Designing a minibinder for a calcium-binding protein from Chromatium okenii

The site on this Chromatium okenii calcium-binding protein poses a mixed chemical problem. Its short strands and loops offer backbone hydrogen bonds, while nonpolar side chains lie among acidic and polar ones that are costly to strip of water.

Target sequence: MTGGEGNDTYIVDNIGDKVTDVTTGTKGGTDLVSSSINYVLGAKIENLTLTGDKDLTGTGNDEKNVINGNAGSNKLNGGKGNDTINGGEGDDTIDGGSGVDKLTGGDGSDVYVVSNNEDIITETAVEMR

Starting binder, 63 residues: KTIIIATKKQAKKIIEQILEKLKKNGKVNYYEEDYGDSLNVYIFIILKNGKLKYLEIEIIFID

Computed backbone of the complex, before any changes:
């Protein structure tokens, strides 16, 4: 029996390498790289999630990507395509790249680098005390 | 605090979009401090349920 429901997930944990050691996914889903190290998405992979609490860099590819940061301070770059980037916790730097991107910094003091005229930034106001 | 690095044209669009979204959720007051190469925007929101929220944005211009 080959894979069940759900999306294929590739686990990346090699320090310092560009990774080609992801496991083979199954058909029928959106592919995800779950990385505890800096990572640049290869072609045909849609989603990147950084894990752990280290200060990591995540970079998308030329396609529509969803990039989620971890609990550390991340540097996230969507690349080309209309990307969705979520920084999460930590003080993140978010660059959508080219295309119409949706950028959400999340918690912390975040920096958005807008390199395309049409990027959309979603901000959450904090409660006043 | 949110920092946005953008051209003046991009920043204008982004701030307008943020304000428009926030106004859908409550009453919004804001003011700006213009430093030439940068702009600070201070946004205060009174939600429909009476809660008060705040957003501070610094825009650093690249043009």
């Amino acid at each position: 029996m080959t894979g069940g429901e759900g999306n294929d997930t590739y686990i990346v944990d090699n320090i310092g390498d560009k990774v080609t050691d992801v496991t083979t996914g199954t058909k029928g889903g959106t592919d995800l790289v779950s990385s505890s190290i800096n990572y640049v998405l290869g072609a045909k992979i849609e989603n990147l999630t950084l894990t752990g609490d280290k200060d990591l860099t995540g970079t998308g590819n030329d396609e529509k990507n969803v990039i989620n940061g971890n609990a550390g301070s991340n540097k996230l770059n969507g690349g080309k395509g209309n990307d969705t980037i979520n920084g999460g916790e930590g003080d993140d730097t978010i660059d959508g790249g080219s295309g119409v991107d949706k950028l959400t910094g999340g918690d912390g003091s975040d920096v958005y680098v807008v390199s395309n005229n049409e990027d959309i930034i979603t901000e959450t106001a904090v409660e006043m005390r | 605090k949110t920092i946005i690095i953008a051209t003046k044209k991009q920043a204008k669009k982004i701030i307008e979009q943020i304000l428009e979204k926030l106004k859908k959720n409550g009453k919004v007051n804001y003011y700006e401090e213009d430093y030439g190469d940068s702009l600070n925007v201070y946004i205060f929101i009174i939600l429909k349920n009476g809660k008060l929220k705040y957003l501070e944005i610094e825009i650093i211009f690249i043009d």

Every structure and binding outcome here is a computed prediction, with no measurement behind it. Each round mutates the binder, starting from the best design so far and being judged against it. Mutations carry forward only where stated.

1. What follows from I3→T and D34→Y? I3, in strand 1, pairs its backbone with target D110 and Y112 and rests against V111; D34, in strand 2, has no lasting target contact. Result: The pair is predicted to be harmless. T3 keeps the same contacts and Y34 gains none, while binder Q10 trades target N117 for a hydrogen bond to the S115 backbone. Threonine probably fits because it shares isoleucine's strand-friendly branching.

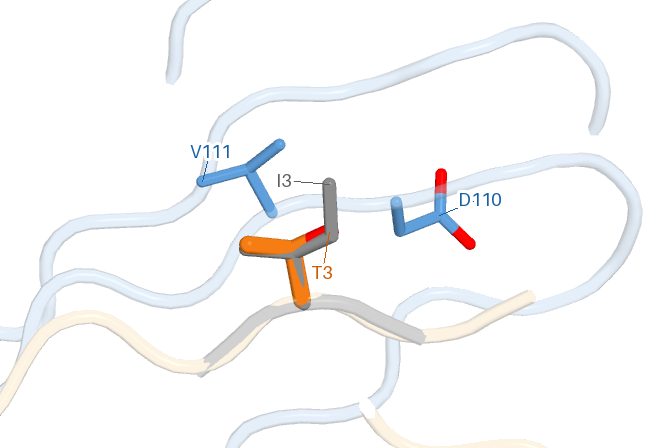
I3→T beside target D110 and V111, with the old side chain gray, the new one orange and target residues blue. The close-ups each come from a single predicted structure, whose polar contacts are dashed; a bond that most other predictions lack is treated as absent in the text.

2. How do I5→T, I18→M, K21→R and F44→M fare? I5, in strand 1, pairs with target Y112 and V114 and touches V111 and V113. In the helix, I18 grazes target I121 and E123, and K21 hydrogen-bonds to target T122. F44, in strand 3, meets target M128. Result: The variant is predicted to bind worse, and no reliable complex emerges. Lost nonpolar surface at position 5 may contribute, but any of the four could be responsible.

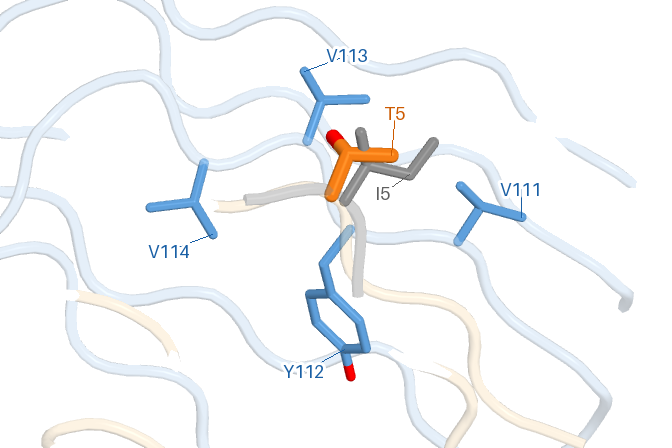
I5→T with target V111, Y112, V113 and V114.

3. What do I4→F and L52→F do? I4, in strand 1, lies against target Y112 and I121; L52, in strand 4, meets target M128 through backbone pairing and packing. Result: Together they are predicted to impair binding. The binder's placement becomes uncertain, perhaps because one or both rings are too bulky.

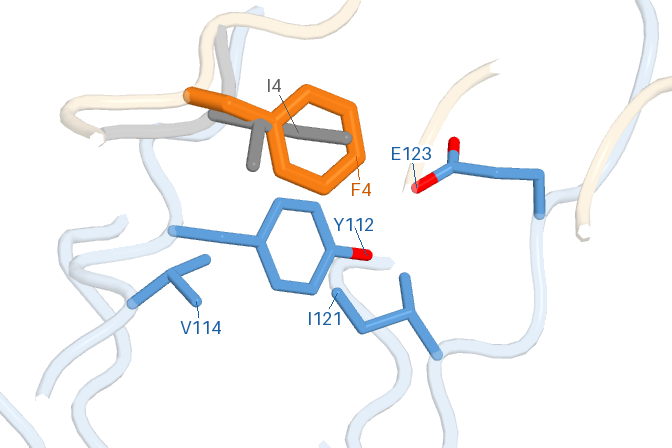
I4→F among target Y112, V114, I121 and E123.

4. What about I5→L with Q17→M? I5 sits against target V111 and V113, while the helix's Q17 skims target D119 and I120. Result: The pair is predicted to be harmful, leaving no dependable bound model. Leucine's weaker preference for strands could matter, as could losing the amide at position 17.

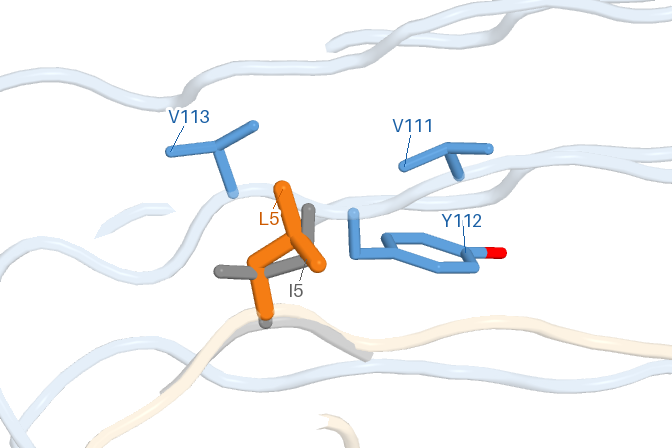
I5→L beside target V111, Y112 and V113.

5. How does strand 4 respond to K51→E and L55→A? K51 forms a salt bridge with target E127, and L55 leans on target E123 and A125. Result: This design is predicted to bind worse and cannot be placed with confidence. Plausibly, glutamate repels target E127, alanine leaves a gap, or both.

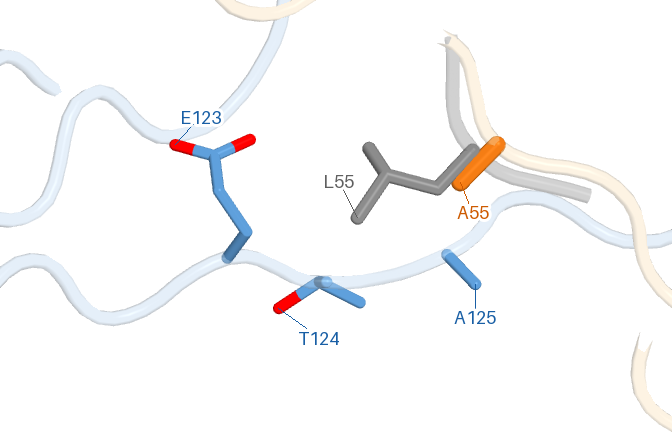
L55→A, laid onto the earlier design's pose, with target E123, T124 and A125.

6. What comes of K1→Q, I3→T, K21→Q and K53→L? Terminal K1 brushes target S109 and D110, I3 touches target V111, and K21 bonds to target T122. K53, in strand 4, lies along target A125, V126 and E127. Result: The set is predicted to improve binding, and all four carry forward. Q1, T3 and L53 keep their predecessors' partners, Q21 has no stable contact, and binder Q10 gains a bond to the target S115 backbone. Leucine may suit the nonpolar A125 and V126 better than lysine does, though its effect is not isolated.

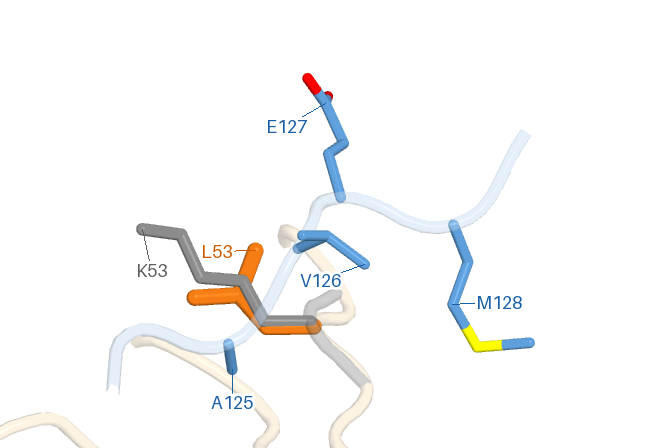
K53→L with target A125, V126, E127 and M128.

7. What is the effect of K23→R and K51→R? The helix's K23 has no regular target partner, and K51 now rests against target E127. Result: Binding is predicted to be essentially unchanged. R23 stays out of contact, while R51 and binder K13 form salt bridges with target E127 and E118, respectively. Water may compete well enough that these bridges add little.

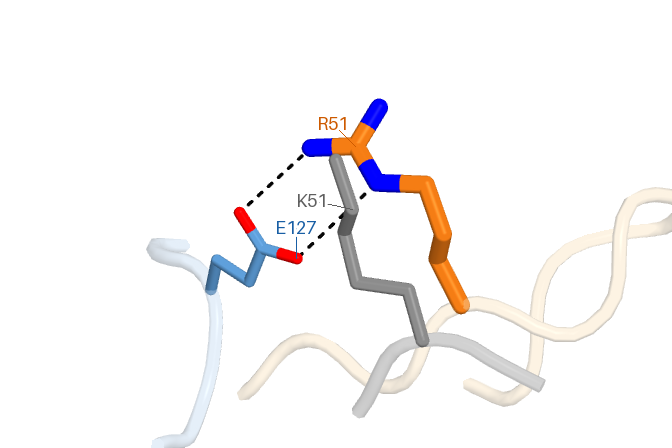
K51→R beside target E127.

8. What happens with K51→E, L52→I, L53→F and L55→V? These strand 4 residues together cover target E123 and A125 through M128. Result: The mutations are predicted to impair binding. E51 and I52 lose their contacts, including the backbone pairing with target M128; F53 only grazes target A125, and V55 keeps just target E123, which binder T2 no longer rests against. Charge repulsion and altered side-chain shapes may together loosen the strand.

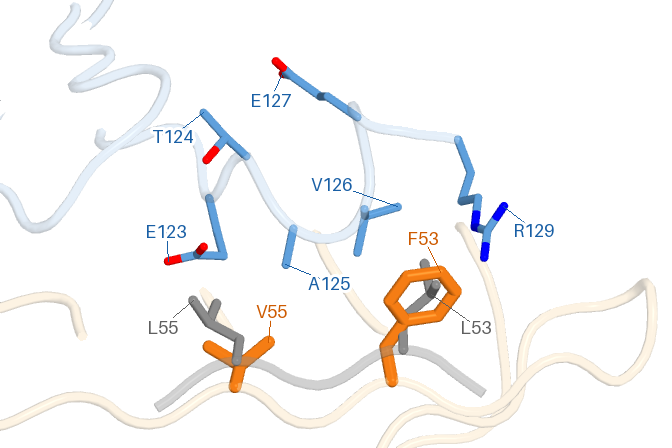
L53→F and L55→V with target E123 through E127 and R129.

9. How do A6→K and K13→E play out? A6, in strand 1, lightly touches target V114, and the helix's K13 meets target N117. Result: They are predicted to be very harmful, with no trustworthy bound arrangement. Lysine may crowd target V114, and glutamate may be repelled by target E118.

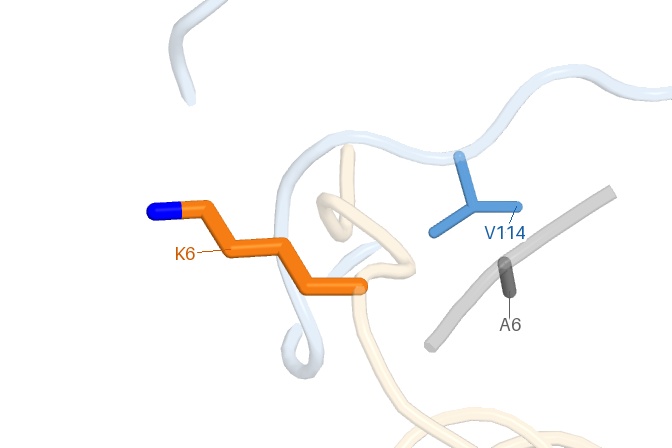
A6→K, laid onto the earlier design's pose, beside target V114.

10. What do I4→V and K9→R bring? I4 contacts target Y112 and I121, while the helix's K9 just reaches target N117. Result: The pair is predicted to be harmless. V4 keeps target Y112 but loses I121, R9 has no steady partner, and binder K13 bridges to target E118. A slightly smaller branched, nonpolar residue appears sufficient at position 4.

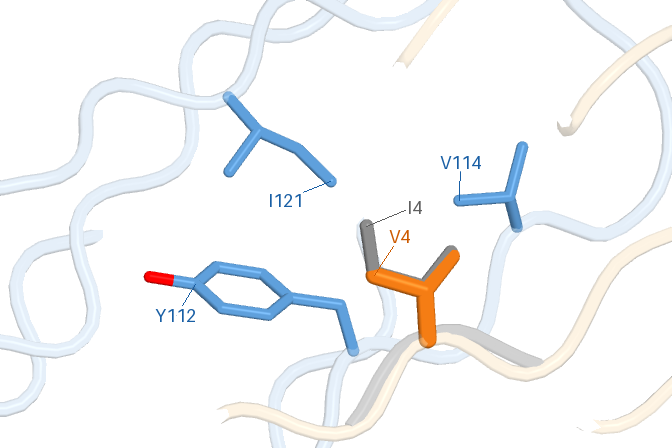
I4→V with target Y112, V114 and I121.

11. What follows from Q10→V and S38→T? Q10, in the helix, touches target V114 and N117 and hydrogen-bonds to the S115 backbone; S38, in strand 3, has no lasting target contact. Result: The design is predicted to bind far better, and both mutations carry forward. V10 nestles against target V114, S115 and N117, while T38 stays out of contact. Binder A6 and I14 settle against target V114 and N117, respectively, and binder Q21 bonds to the target E123 backbone. A compact nonpolar residue at position 10 probably seats the helix better, although T38 could contribute indirectly.

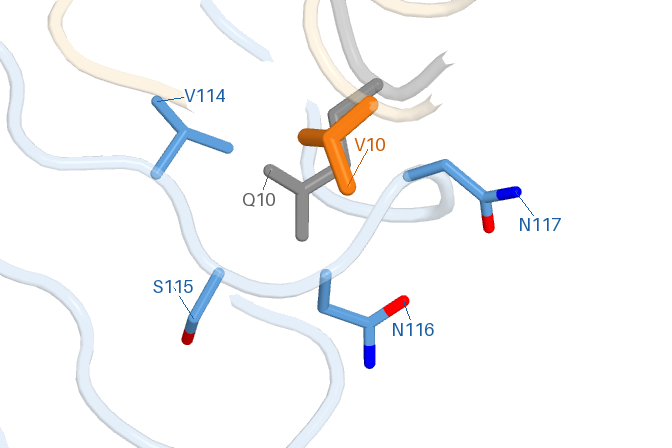
Q10→V with target V114, S115, N116 and N117.

12. How do I5→Y and I59→V fare? I5 lies over target V111 and V113, and I59, in strand 4, has no stable target partner. Result: They are predicted to leave binding about the same. Y5 preserves the packing and backbone pairing, though binder A6 loses target V114. Tyrosine favors strands and offers a broad nonpolar face, which may explain the tolerance.

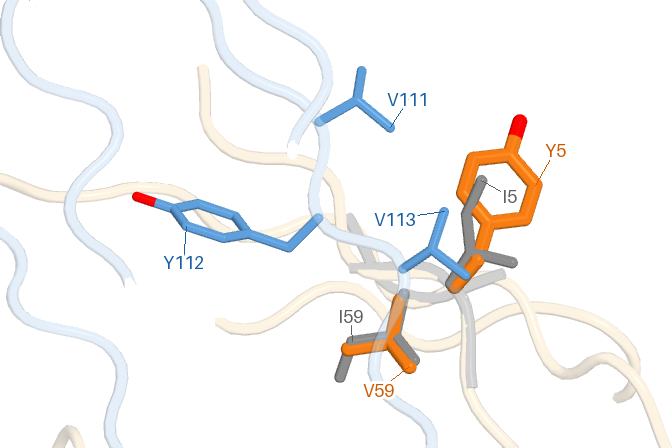
I5→Y and I59→V, with target V111, Y112 and V113.

13. What comes of Q1→K, V10→Q, Q17→N and L53→K? Q1 bonds through its backbone to target S109, and V10 meets target V114, S115 and N117. Q17 touches target I120 and bonds to the I121 backbone; L53 covers target A125 through E127. Result: The set is predicted to impair binding greatly. K1 keeps its bond and Q10 regains one to target S115, but N17 disengages and K53 loses target E127. Binder K13 and I14 both lose target N117, and I14 also loses target D119. This suggests a less snug helix, with asparagine perhaps too short to reach.

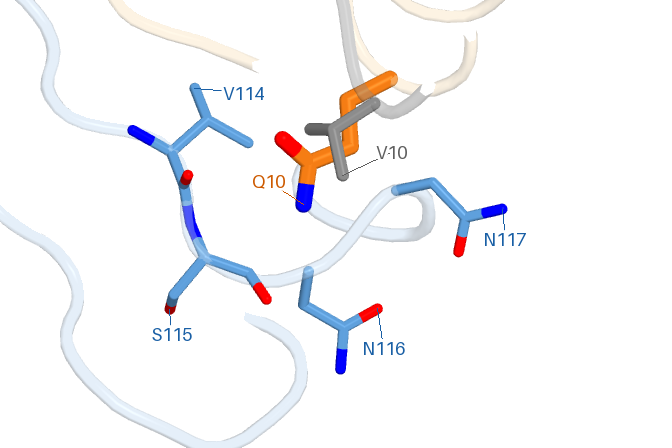
V10→Q with target V114, S115, N116 and N117.

14. What about Q1→E, T3→I, I4→T and V10→A? Q1 and T3 run along target S109 through Y112, I4 meets target Y112 and I121, and V10 sits by target V114. Result: The variant is predicted to bind far worse, and its position is unresolved. Since isoleucine and threonine appear interchangeable at position 3 in round 1, likelier causes are reduced nonpolar contact at positions 4 and 10 or a new acid near target D110.

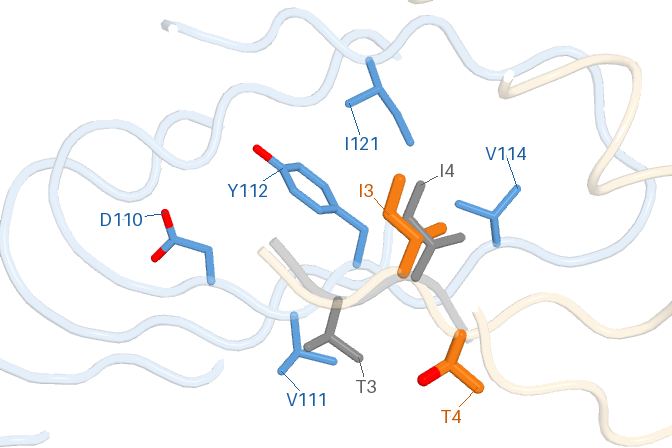
T3→I and I4→T with target D110, V111, Y112, V114 and I121.

15. What do A6→S and Y54→F do? A6 touches target V114; Y54, in strand 4, pairs with the target V126 backbone and rests on M128. Result: The pair is predicted to be harmless. These contacts all persist, suggesting that serine is small enough and the tyrosine hydroxyl dispensable.

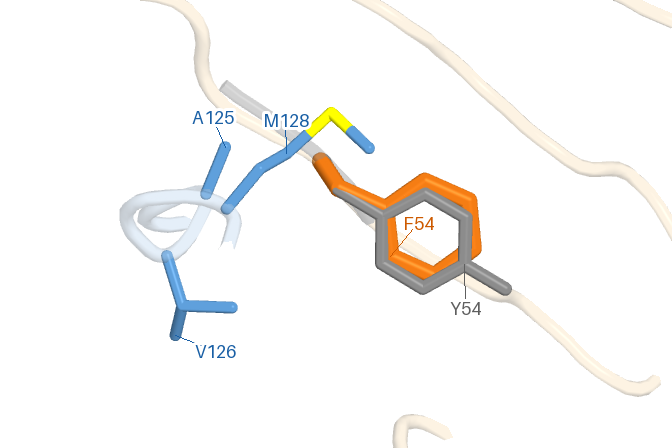
Y54→F beside target A125, V126 and M128.

16. What happens with V10→K, I14→K, L52→G and Y54→R? In the helix, V10 and I14 share target V114 and N117, with I14 also reaching target D119 and I121. L52 and Y54 both contact target M128. Result: The combination is predicted to be very harmful, and no credible complex forms. Burying charges against target V114 and I121 is probably costly, and glycine may destabilize strand 4.

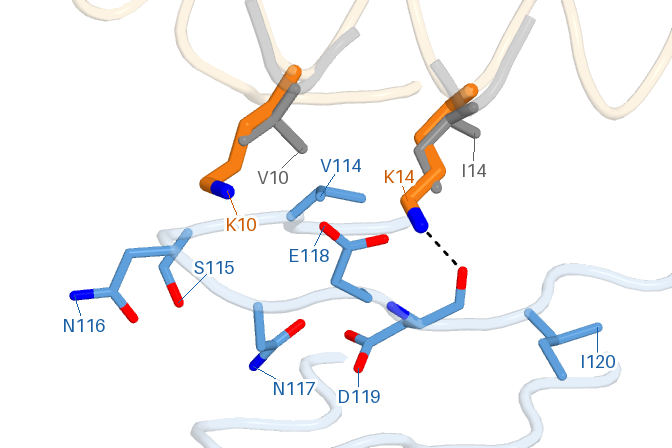
I14→K and V10→K with target V114 through I120.

17. What is the effect of V10→I, I45→T, L52→V and Y54→Q? V10 meets target V114, S115 and N117; I45, in strand 3, skims target A125; L52 and Y54 pair with target M128 and V126, respectively. Result: Binding is predicted to stay about level. I10, V52 and Q54 retain their positions' contacts, and T45 makes none. Binder A6, I14 and Q21 lose the contacts gained in round 11, so those alone are unlikely to explain that improvement. Branched nonpolar packing at position 10 and intact backbone pairing seem to matter more.

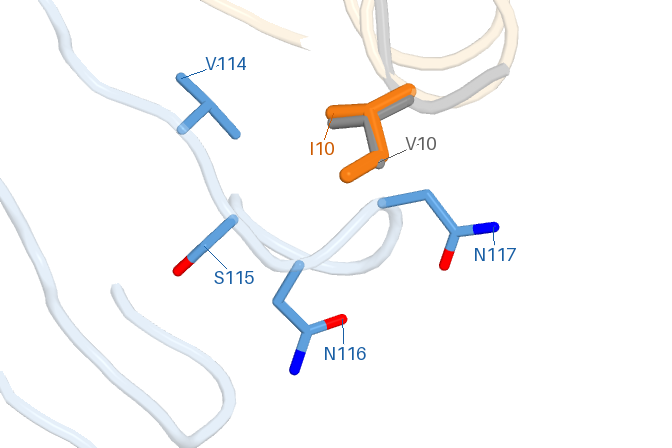
V10→I with target V114, S115, N116 and N117.

The best design overall comes from round 11. It carries K1→Q, I3→T, Q10→V, K21→Q, S38→T and K53→L, has a confidently modelled interface, and is predicted to bind far better than the start.

Final sequence: QTTIIATKKVAKKIIEQILEQLKKNGKVNYYEEDYGDTLNVYIFIILKNGKLLYLEIEIIFID

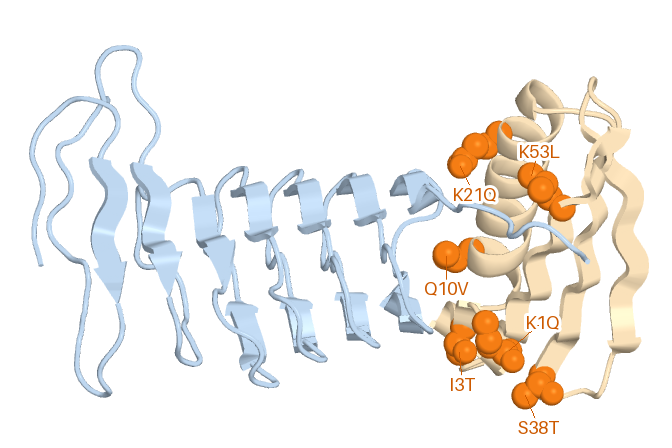
The whole final complex, with the target pale blue, the binder pale orange and side chains that differ from the start as orange spheres.

The predictions favor a binder that pairs backbones with two stretches of this target and lays a helix against the stretch between them, though most side-chain preferences are inferred from grouped mutations. Along target D110 through V114, strand 1 accepts isoleucine or threonine at position 3, isoleucine or valine at 4, isoleucine or tyrosine at 5, and a small residue at 6. The helix does best with valine or isoleucine at 10 and isoleucine at 14 against target V114, plus glutamine at 17 to reach the target I121 backbone. Along target E123 through M128, the favored strand 4 has lysine or arginine at 51, leucine or valine at 52, and leucine at 53 and 55, while 54 accepts tyrosine, phenylalanine or glutamine.

The predictions disfavor combinations that put acids at binder positions 13 or 51 near target glutamates, or lysine at 6, 10 or 14. They also disfavor sets with phenylalanine at 4, 52 or 53, threonine at 4 or 5, leucine at 5, or very small residues at 10, 52 or 55.